Recognition of a Fido Domain-Containing Protein by a Three-Helix Minibinder

A tyrosine is the most distinctive feature of this site, offering a binder both an aromatic ring to pack on and a hydroxyl group to hydrogen-bond. It belongs to the target, a Fido domain-containing protein from Deinococcus. The binder is a 63-residue minibinder. All structures and binding effects here are computed, not measured, and experiments may show something different.

Target sequence: MTVYLTPGQVTALHDRALARYGGTPGLRDPGALASALAQPAMEAFGMQLYPSLPEKGAAYLFFLARNHPFVDGNKRTAYAASAIFLMVNGAGLSGPDDAVFTLVLDTAQGKHPDPRAVADALRPLVTLP
Starting binder sequence: MSEREIFREMFASLHILARVVAEPGLADPSSSEEARAAYRRLAALADEYEREYLKLLKREGRL

Modelled complex:
Amino acid sequence: MTVYLTPGQVTALHDRALARYGGTPGLRDPGALASALAQPAMEAFGMQLYPSLPEKGAAYLFFLARNHPFVDGNKRTAYAASAIFLMVNGAGLSGPDDAVFTLVLDTAQGKHPDPRAVADALRPLVTLP
Amino acid sequence: MSEREIFREMFASLHILARVVAEPGLADPSSSEEARAAYRRLAALADEYEREYLKLLKREGRL
């Protein structure tokens, strides 16, 4: 059974990160947040779009960074949601700091065209249970 | 603080945000026992990471 993050949990992650590291608070687009958080569990034609933990983690990263639901802190929230989703499911984002940072930045800048490209880059940085 | 510096601090102190997710008040009340066990495990990991983070701060003279 996969444990997914709720909008309340992700909003709390965002707010805590901004309180600690600065930035302009605010949720710009509640629909964009809801849409991003629906993706990791998404099915089409009875099949999961993101069946593995690294693919689900990549979906959190991609859609939060790209949908831009908050005024500020979208990259931070995308990273934290992906990493904590993996942790709560017994995995971990354990790659070198520079590789993780580069992946987050590249994702936000549109250098990965879809969540599968993000998953390919993320997979070597993940420790599975 | 630059964006790279912010992320460096977040990597070292991810336990702070992990504990937010593990908060019982934020968990879905209809969560299965399996999900609740996962949140308890996450809280325990956050405690472990906090201890390692405090060791890091001491080595760097930031405590």
């Amino acid at each position: 059974m996969t444990v997914y993050l709720t909008p309340g949990q992700v909003t709390a992650l965002h707010d805590r990160a901004l309180a600690r590291y600065g930035g302009t608070p605010g949720l710009r687009d509640p629909g964009a947040l809801a849409s991003a958080l629906a993706q990791p569990a998404m099915e089409a034609f009875g099949m999961q779009l993101y069946p593995s933990l690294p693919e689900k983690g990549a979906a959190y990263l991609f859609f939060l960074a790209r949908n831009h639901p908050f005024v500020d802190g979208n990259k931070r929230t995308a990273y934290a949601a992906s990493a904590i989703f993996l942790m709560v499911n017994g995995a971990g984002l354990s790659g070198p700091d520079d590789a993780v940072f580069t992946l987050v930045l590249d994702t936000a800048q549109g250098k990965h065209p879809d969540p599968r490209a993000v998953a390919d880059a993320l997979r070597p940085l993940v420790t599975l249970p | 603080m630059s964006e790279r510096e912010i992320f460096r601090e977040m990597f070292a102190s991810l336990h702070i945000l992990a504990r937010v997710v593990a908060e019982p008040g934020l968990a879905d009340p209809s969560s299965s026992e399996e999900a609740r066990a996962a949140y308890r495990r996450l809280a325990a990991l956050a405690d472990e990471y906090e201890r390692e983070y405090l060791k890091l701060l001491k080595r760097e003279g930031r405590l």

The tyrosine is target Tyr21. In the starting design, Ile6, Glu9 and Met10 of binder helix 1 pack on it, and Ser13 hydrogen-bonds to it. Helix 1 also meets target Lys75, Arg76, Tyr79 and Phe101, near the acidic pair Asp97 and Asp98. Helix 2 covers target Arg16, Arg20 and Ile84, and helix 3 reaches Val3, Met87 and Val88. Each mutant is compared with the baseline, the best design so far, which at first is the starting design.

1. The first mutant carries V21K and L45I, and it is predicted to destabilize the complex strongly, so the baseline stays. Val21, on helix 2, packs on target Leu5, Gln9, Leu13 and Ile84, and its backbone hydrogen-bonds to Gln9. Leu45, on helix 3, packs on target Met87. The model finds no reliable placement for the mutant, so no new contacts can be compared. Lysine's charge probably suits the largely nonpolar surroundings of position 21 poorly, though L45I may contribute.

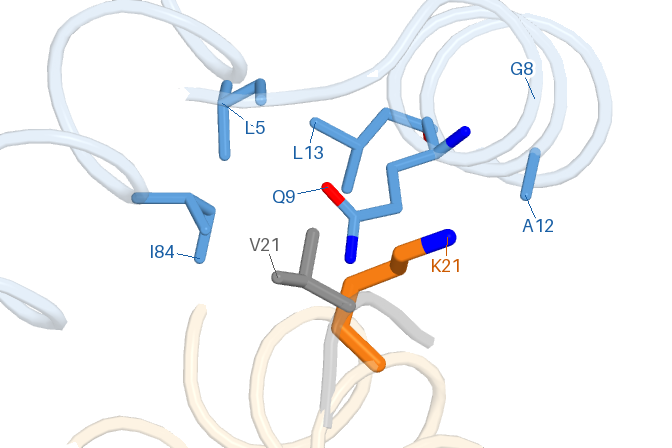
V21K beside target Leu5, Gln9, Leu13 and Ile84, with the old side chain gray, the new one orange and the target blue. Only one of the repeated predictions is pictured each time, with dashes for its possible hydrogen bonds; some don't hold up in repeat predictions, and the text doesn't count them.

2. F11L, I16V and R41E together bring a large predicted loss, and the baseline is unchanged. Phe11 on helix 1 packs on target Tyr79, Asp97, Val100 and Phe101; Ile16 on helix 2 packs on Arg16 and Arg20; the Arg41 side chain on helix 3 hydrogen-bonds to the backbone of Val88. Again the mutant has no trustworthy pose. Two mutations trim nonpolar side chains and one reverses a charge, and nothing here separates their effects.

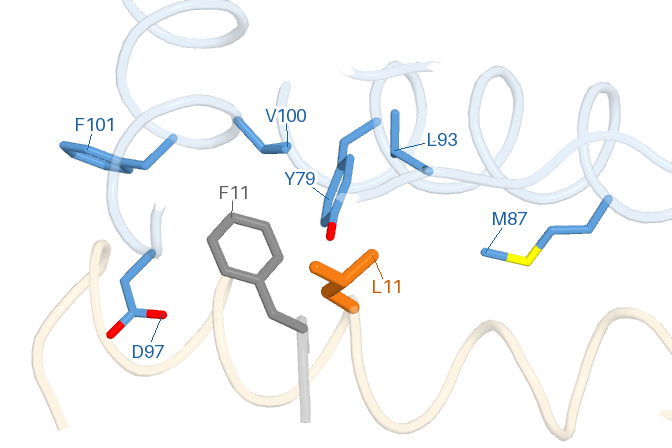
F11L near target Tyr79, Asp97, Val100 and Phe101.

3. With A18R and A27N, predicted binding is much weaker, and neither mutation is kept. Ala18 on helix 2 packs on target Ile84, whereas Arg18 packs on Met87. Residue 27 has no steady target contact before or after. Elsewhere, Glu3 stops packing on Lys75 and Phe11 leaves Val100 and Phe101, while small gains appear at Leu17 and Ala38. A large, charged side chain may fit badly where a small one sat beside nonpolar residues.

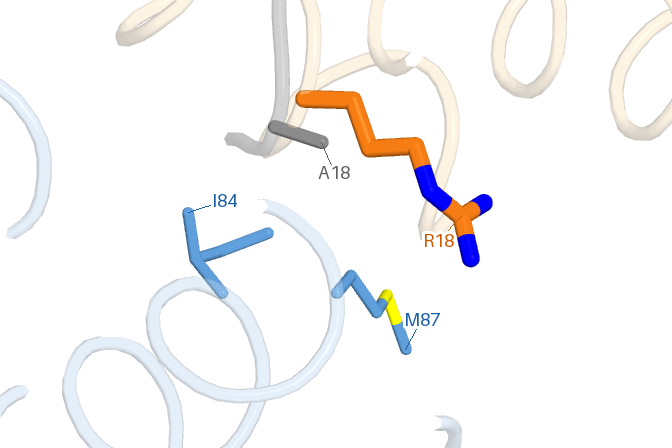
A18R beside target Ile84 and Met87.

4. The pair F11R and L14M is predicted to stabilize the complex, and both mutations enter the baseline. Arg11 still packs on target Tyr79, Asp97 and Val100 but gives up Phe101. Its side chain adds a salt bridge with Asp97 and hydrogen bonds to Tyr79 and to the backbone of Leu93 and Gly95. Met14, on helix 2, keeps Leu14's packing on Tyr79 and Ile84 and reaches Met87. The opposite charges of Arg11 and Asp97 may help, but the two mutations are not tested apart.

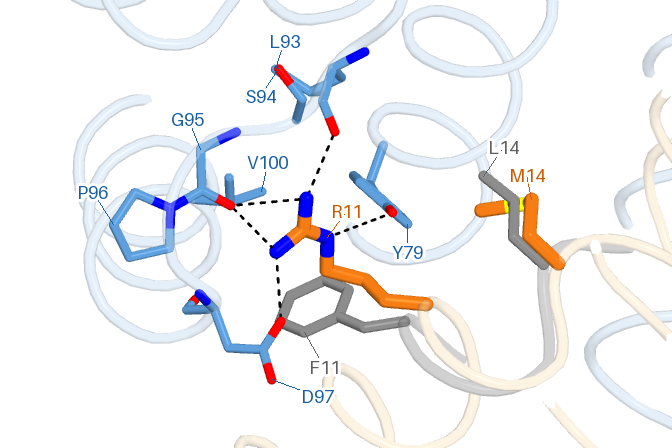
F11R and L14M near target Tyr79, Leu93, Gly95, Asp97 and Val100.

5. A27L plus L45F is predicted to be harmful, so the baseline holds. Leu27, like Ala27, only grazes target Gln9. Phe45 packs on Met87 as Leu45 does, but nearby Tyr49 loses its own packing there. Small packing gains by Met14, Leu26 and Ala35 do not compensate. The bulkier Phe45 may crowd Tyr49 off Met87.

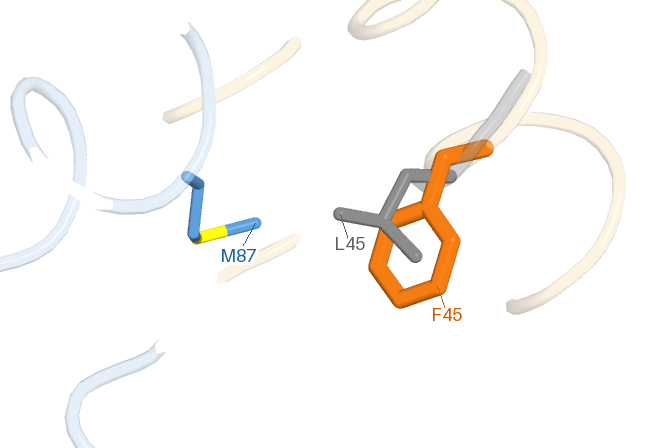
L45F at target Met87.

6. For the mutant with R8K, M10L and E34S, the model gives a large predicted loss, and none is adopted. Arg8 on helix 1 forms salt bridges with target Asp97 and Asp98; Lys8 merely packs on Asp97. Leu10 keeps Tyr21 and Arg76 but loses Tyr79, and Ser34 on helix 3 loses Glu34's packing on target Met1. The binder shifts: Ser13 gives up its hydrogen bond to Tyr21 and Ile16 leaves Arg16 and Arg20, while binder Met1 and Glu9 gain contacts with Tyr21. Lost charge pairing at position 8 is one plausible cause.

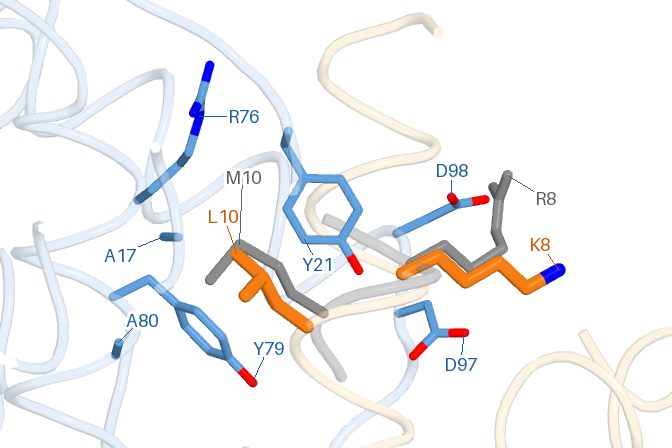
M10L and R8K near target Tyr21, Arg76, Tyr79, Asp97 and Asp98.

7. R8Y, V21H and S32Y are together predicted to be very harmful, leaving the baseline as it is. The mutant has no dependable pose to compare. In the baseline, Arg8 pairs with target Asp97 and Asp98, Val21 packs on Leu13 and Ile84, and Ser32, in a loop, hardly meets target Met1. Tyrosine cannot replace arginine's positive charge beside the two aspartates, which may be part of the trouble.

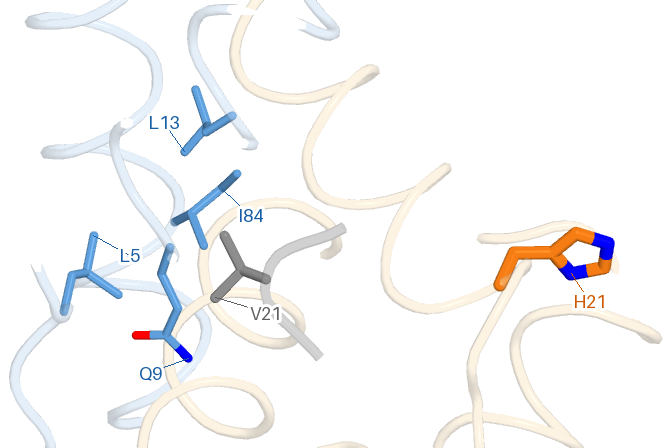
V21H laid onto the baseline pose, with target Leu5, Gln9, Leu13 and Ile84.

8. Combining M10Y with V20I is predicted to weaken binding greatly, and the baseline remains. Tyr10 keeps Met10's packing on target Tyr21, Arg76 and Tyr79 and adds Ala17 and Ala80. Ile20, on helix 2, only skims Arg16, where Val20 packs on both Ala12 and Arg16. The pose moves, costing Phe7 its contact with Val104 and Ser13 its hydrogen bond to Tyr21. Larger side chains may force this shift, so extra contacts at position 10 do not mean a better fit overall.

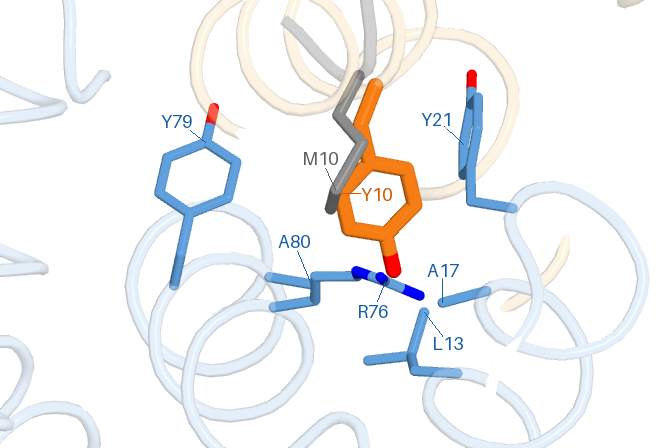
M10Y near target Ala17, Tyr21, Arg76, Tyr79 and Ala80.

9. Next come E34Q and A38G, both on helix 3, with another large predicted loss; neither goes forward. Glu34 packs on target Met1 and Ala38 lightly touches Val3 and Val88, but their replacements have no steady target contact. Farther away, Ser13 loses its hydrogen bond to Tyr21 and Ile16 its packing on Arg16 and Arg20. These contacts do not show which mutation is responsible, or why the loss is so large.

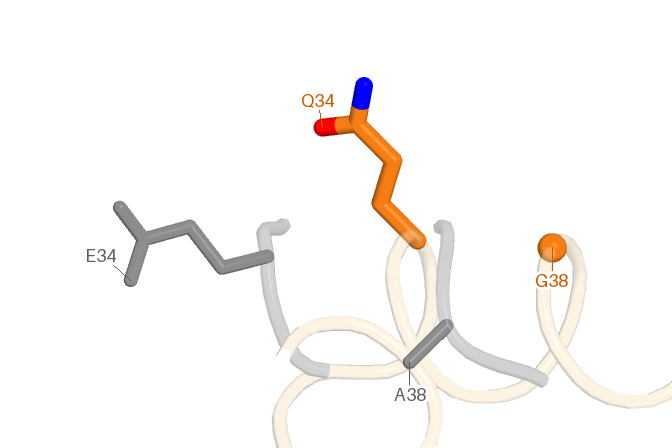
A38G and E34Q, with the old binder laid onto the new pose and no target residue close enough to be drawn.

10. R4V, R11M and V21Y leave predicted binding about the same, so the baseline is retained. Val4 keeps Arg4's packing on target Phe101 but not its salt bridge with Asp98. Met11 loses the salt bridge and hydrogen bonds of Arg11, yet still packs on Tyr79, Asp97 and Val100 and adds Phe101. Binder Tyr21 packs on Leu5, Gln9, Ile84 and Val88, without Val21's backbone hydrogen bond to Gln9. New nonpolar packing may offset the lost polar contacts.

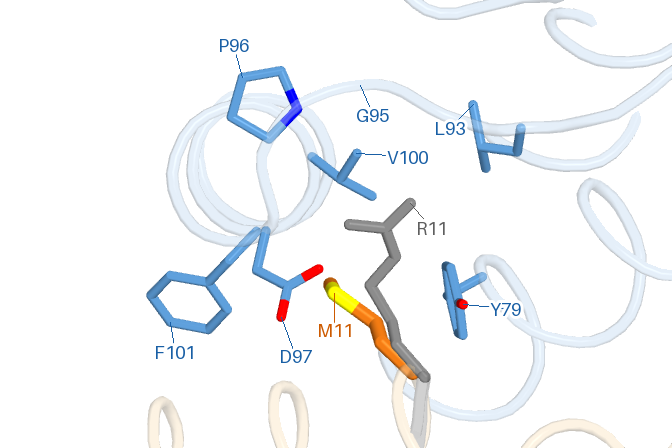
R11M near target Tyr79, Asp97, Val100 and Phe101.

11. The mutant bearing L26I, D28R and A35E is predicted to bind far more weakly, and the baseline stands. Leu26 on helix 2 makes a backbone hydrogen bond to target Thr6; Ile26 packs on Gln9 instead. Asp28, in a loop, and Ala35, on helix 3, lose their faint contacts with Thr6 and with Met1 and Val3. Ser13 and Ile16 also lose their contacts with Tyr21, Arg16 and Arg20. Glutamate's charge may be unwelcome near nonpolar Val3, but the mutations are not separated.

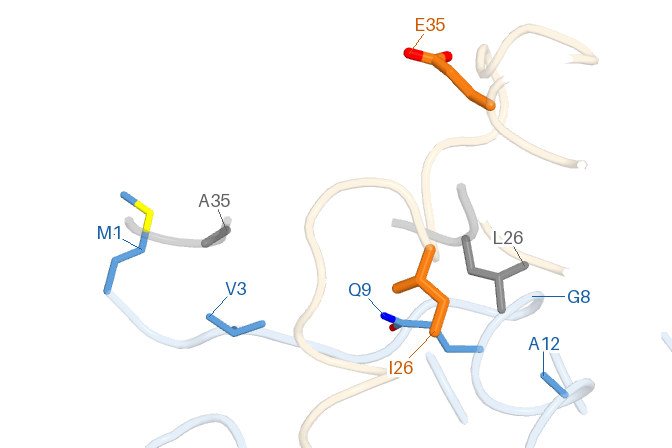
L26I and A35E near target Met1, Val3 and Gln9.

12. E9Y, R11K and A18H produce a severe predicted loss, and all three are dropped. Tyr9 still packs on target Tyr21. Lys11 keeps the salt bridge with Asp97 and the hydrogen bond to the backbone of Gly95, but loses Tyr79 and Leu93. His18 packs on Ile84 and Met87, which Ala18 only brushes. The pose shifts, and Ser13 and Ile16 again lose their contacts. A positive charge at position 11 is evidently not enough to preserve predicted binding in this company.

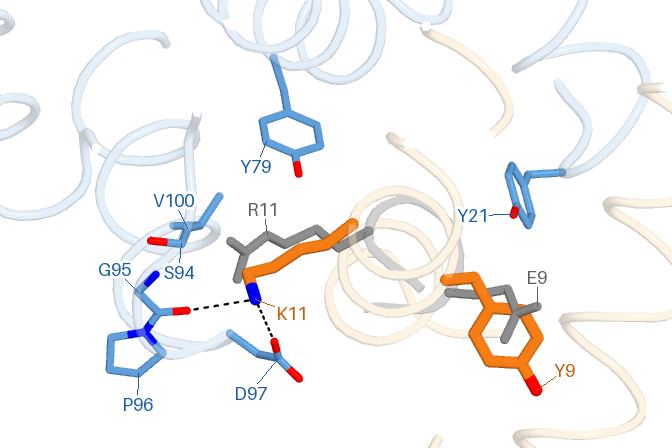
R11K and E9Y near target Tyr21, Tyr79, Gly95 and Asp97.

13. With R11F, L17P and R19Y, predicted binding is stronger, and all three join the baseline. Phe11, the starting residue restored, only lightly touches target Tyr79, Leu93, Ser94 and Gly95. Pro17, on helix 2, packs on Ile84 in place of Leu13, Arg16 and Ala17, and residue 19 has no steady target contact either way. Glu9 gains a salt bridge with Arg20, and binder Met1 packs on Tyr21, while Ser13 loses its hydrogen bond there. The new charge pair may help, but no single mutation can take the credit.

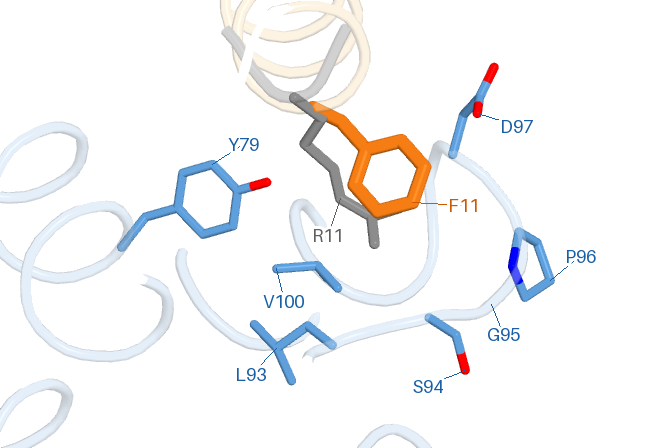
R11F near target Tyr79, Leu93, Ser94 and Gly95.

14. E3L and M10F, both on helix 1, are predicted to destabilize the complex badly, and the baseline is kept. Leu3 still packs on target Phe101 but lacks Glu3's salt bridge with Lys75. Phe10 holds Tyr21 and Tyr79 and loses Arg76. Arg8 also loses its salt bridge with Asp98, although Phe11 gains packing on Tyr79 and Asp97. Removing Glu3's negative charge beside Lys75 is a likely contributor.

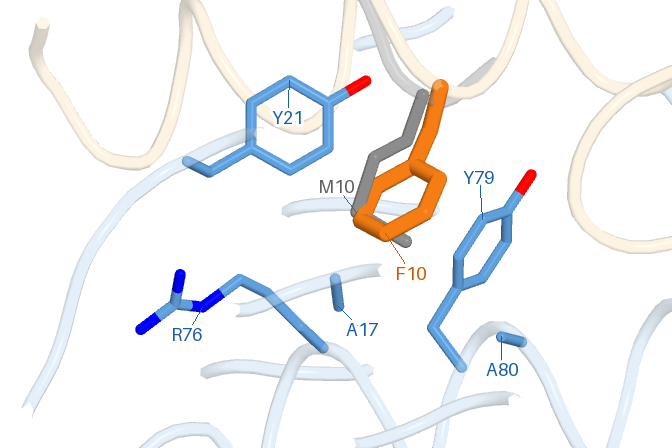
M10F near target Tyr21, Arg76 and Tyr79.

15. A large predicted loss follows E9Q, F11H and V21I, so none is carried on. Binder Gln9 hydrogen-bonds to target Tyr21 but gives up Glu9's salt bridge with Arg20. His11 gains hydrogen bonds to Tyr79 and to the backbone of Gly95. Ile21 packs only on Leu13, losing Leu5, Ile84 and both contacts with target Gln9. Loss of the negative charge at position 9 may matter, and the new hydrogen bonds do not rescue the mutant.

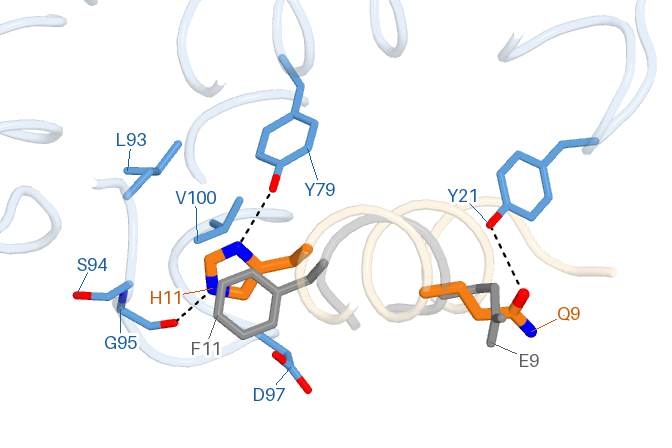
F11H and E9Q near target Tyr21, Tyr79, Gly95 and Asp97.

16. E9I, F11L and E34Q are jointly predicted to be very harmful, and the baseline survives. No pose is reliable enough to interpret. The mutations replace Glu9, which pairs with target Arg20 and packs on Tyr21; Phe11, which has only light contacts; and Glu34, which packs on target Met1. Isoleucine cannot supply the charge that Arg20 meets in the baseline, a possible reason for the loss.

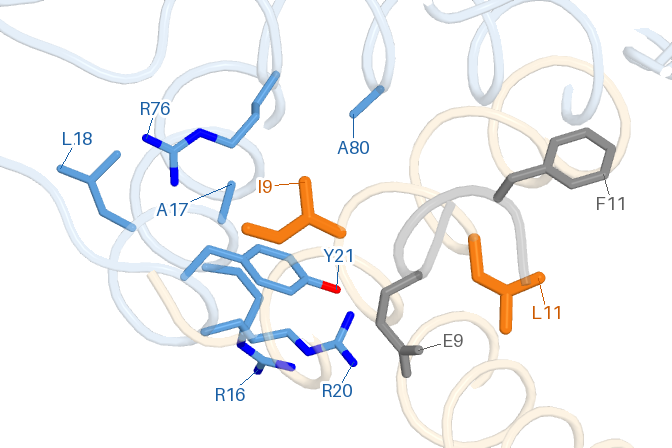
F11L and E9I laid onto the baseline pose, with target Arg16, Arg20, Tyr21 and Arg76.

17. When R4K, R8F and I16S are combined, predicted binding falls sharply, and the baseline does not change. Lys4 keeps the salt bridge with target Asp98 and the packing on Phe101. Phe8 packs on Asp97 but cannot form Arg8's salt bridge with Asp98. Ser16 hydrogen-bonds to Arg16, replacing Ile16's packing on Arg16 and Arg20, and Ser13 loses its hydrogen bond to Arg20. The missing charge at position 8 is a plausible factor.

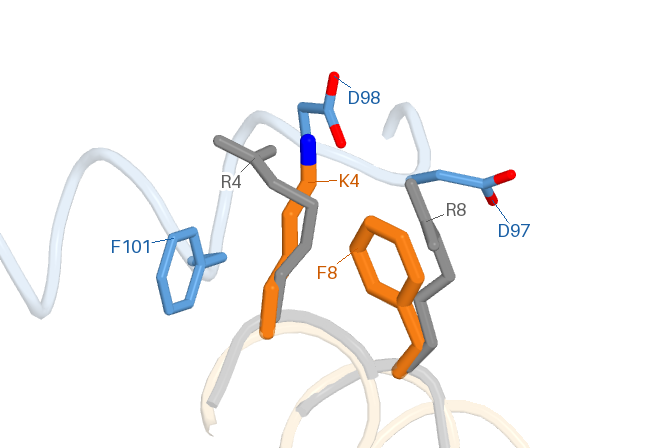
R4K and R8F near target Asp97, Asp98 and Phe101.

18. E34D and Y39F, on helix 3, bring a large predicted loss, and neither is accepted. Glu34 packs on target Met1; Tyr39 packs on Val3 and Val88 and hydrogen-bonds to Gln9. Asp34 and Phe39 have no steady target contact. The binder shifts, and Glu9 trades its salt bridge with Arg20 for a hydrogen bond to Tyr21. Phenylalanine lacks the hydroxyl of tyrosine, which may help explain the lost anchoring.

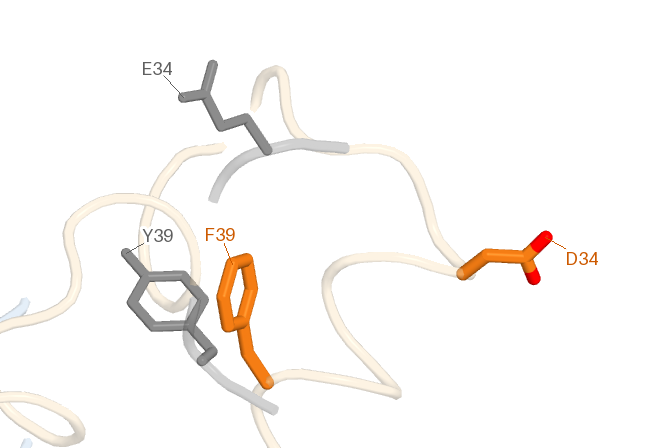
Y39F and E34D, with the old binder laid onto the new pose and no target residue close enough to be drawn.

The best design is therefore the baseline set by R11F, L17P and R19Y. It differs from the starting design by L14M, L17P and R19Y, and its predicted gain over that design is large.

Final binder sequence: MSEREIFREMFASMHIPAYVVAEPGLADPSSSEEARAAYRRLAALADEYEREYLKLLKREGRL

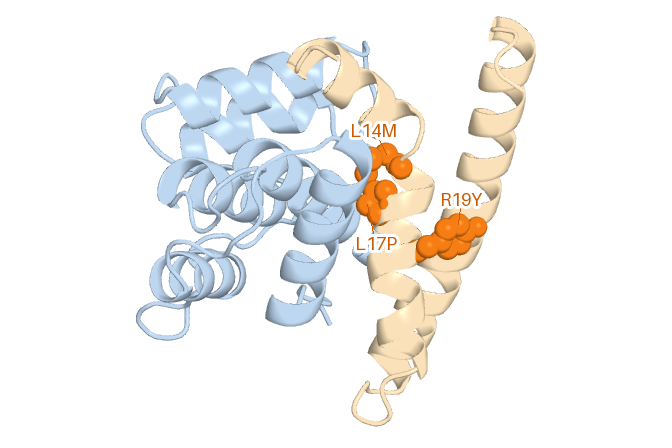
The whole final complex, with the target pale blue, the binder pale orange and the side chains that differ from the start shown as orange spheres.

What this target wants, as far as the predictions show, is a binder that matches its charges and packs closely between them. On helix 1, they favor a negative side chain at position 3 for target Lys75, arginine at position 8 for the Asp97 and Asp98 pair, and glutamate at position 9 beside Arg20 and Tyr21. Methionine at position 10 suits Tyr21, Arg76 and Tyr79; leucine, tyrosine and phenylalanine there all accompany large losses.

On helix 2, isoleucine at position 16 packs on Arg16 and Arg20, and a small residue at position 18 looks safer than arginine or histidine. Valine at position 21 fits among Leu5, Leu13 and Ile84. Lysine, histidine and isoleucine fare badly there, though tyrosine is tolerated in one combination. On helix 3, the predictions favor glutamate at position 34, tyrosine at 39 and leucine at 45, facing target Met1, Val3, Val88 and Met87.

Position 11 stays unsettled: arginine and phenylalanine both appear in improved designs, and methionine in a neutral one, while leucine, lysine and histidine appear only in losing ones. The predictions advise against giving up the charge pairs or placing charge against the nonpolar patch. Since every mutant combines mutations, these remain preferences to test one at a time.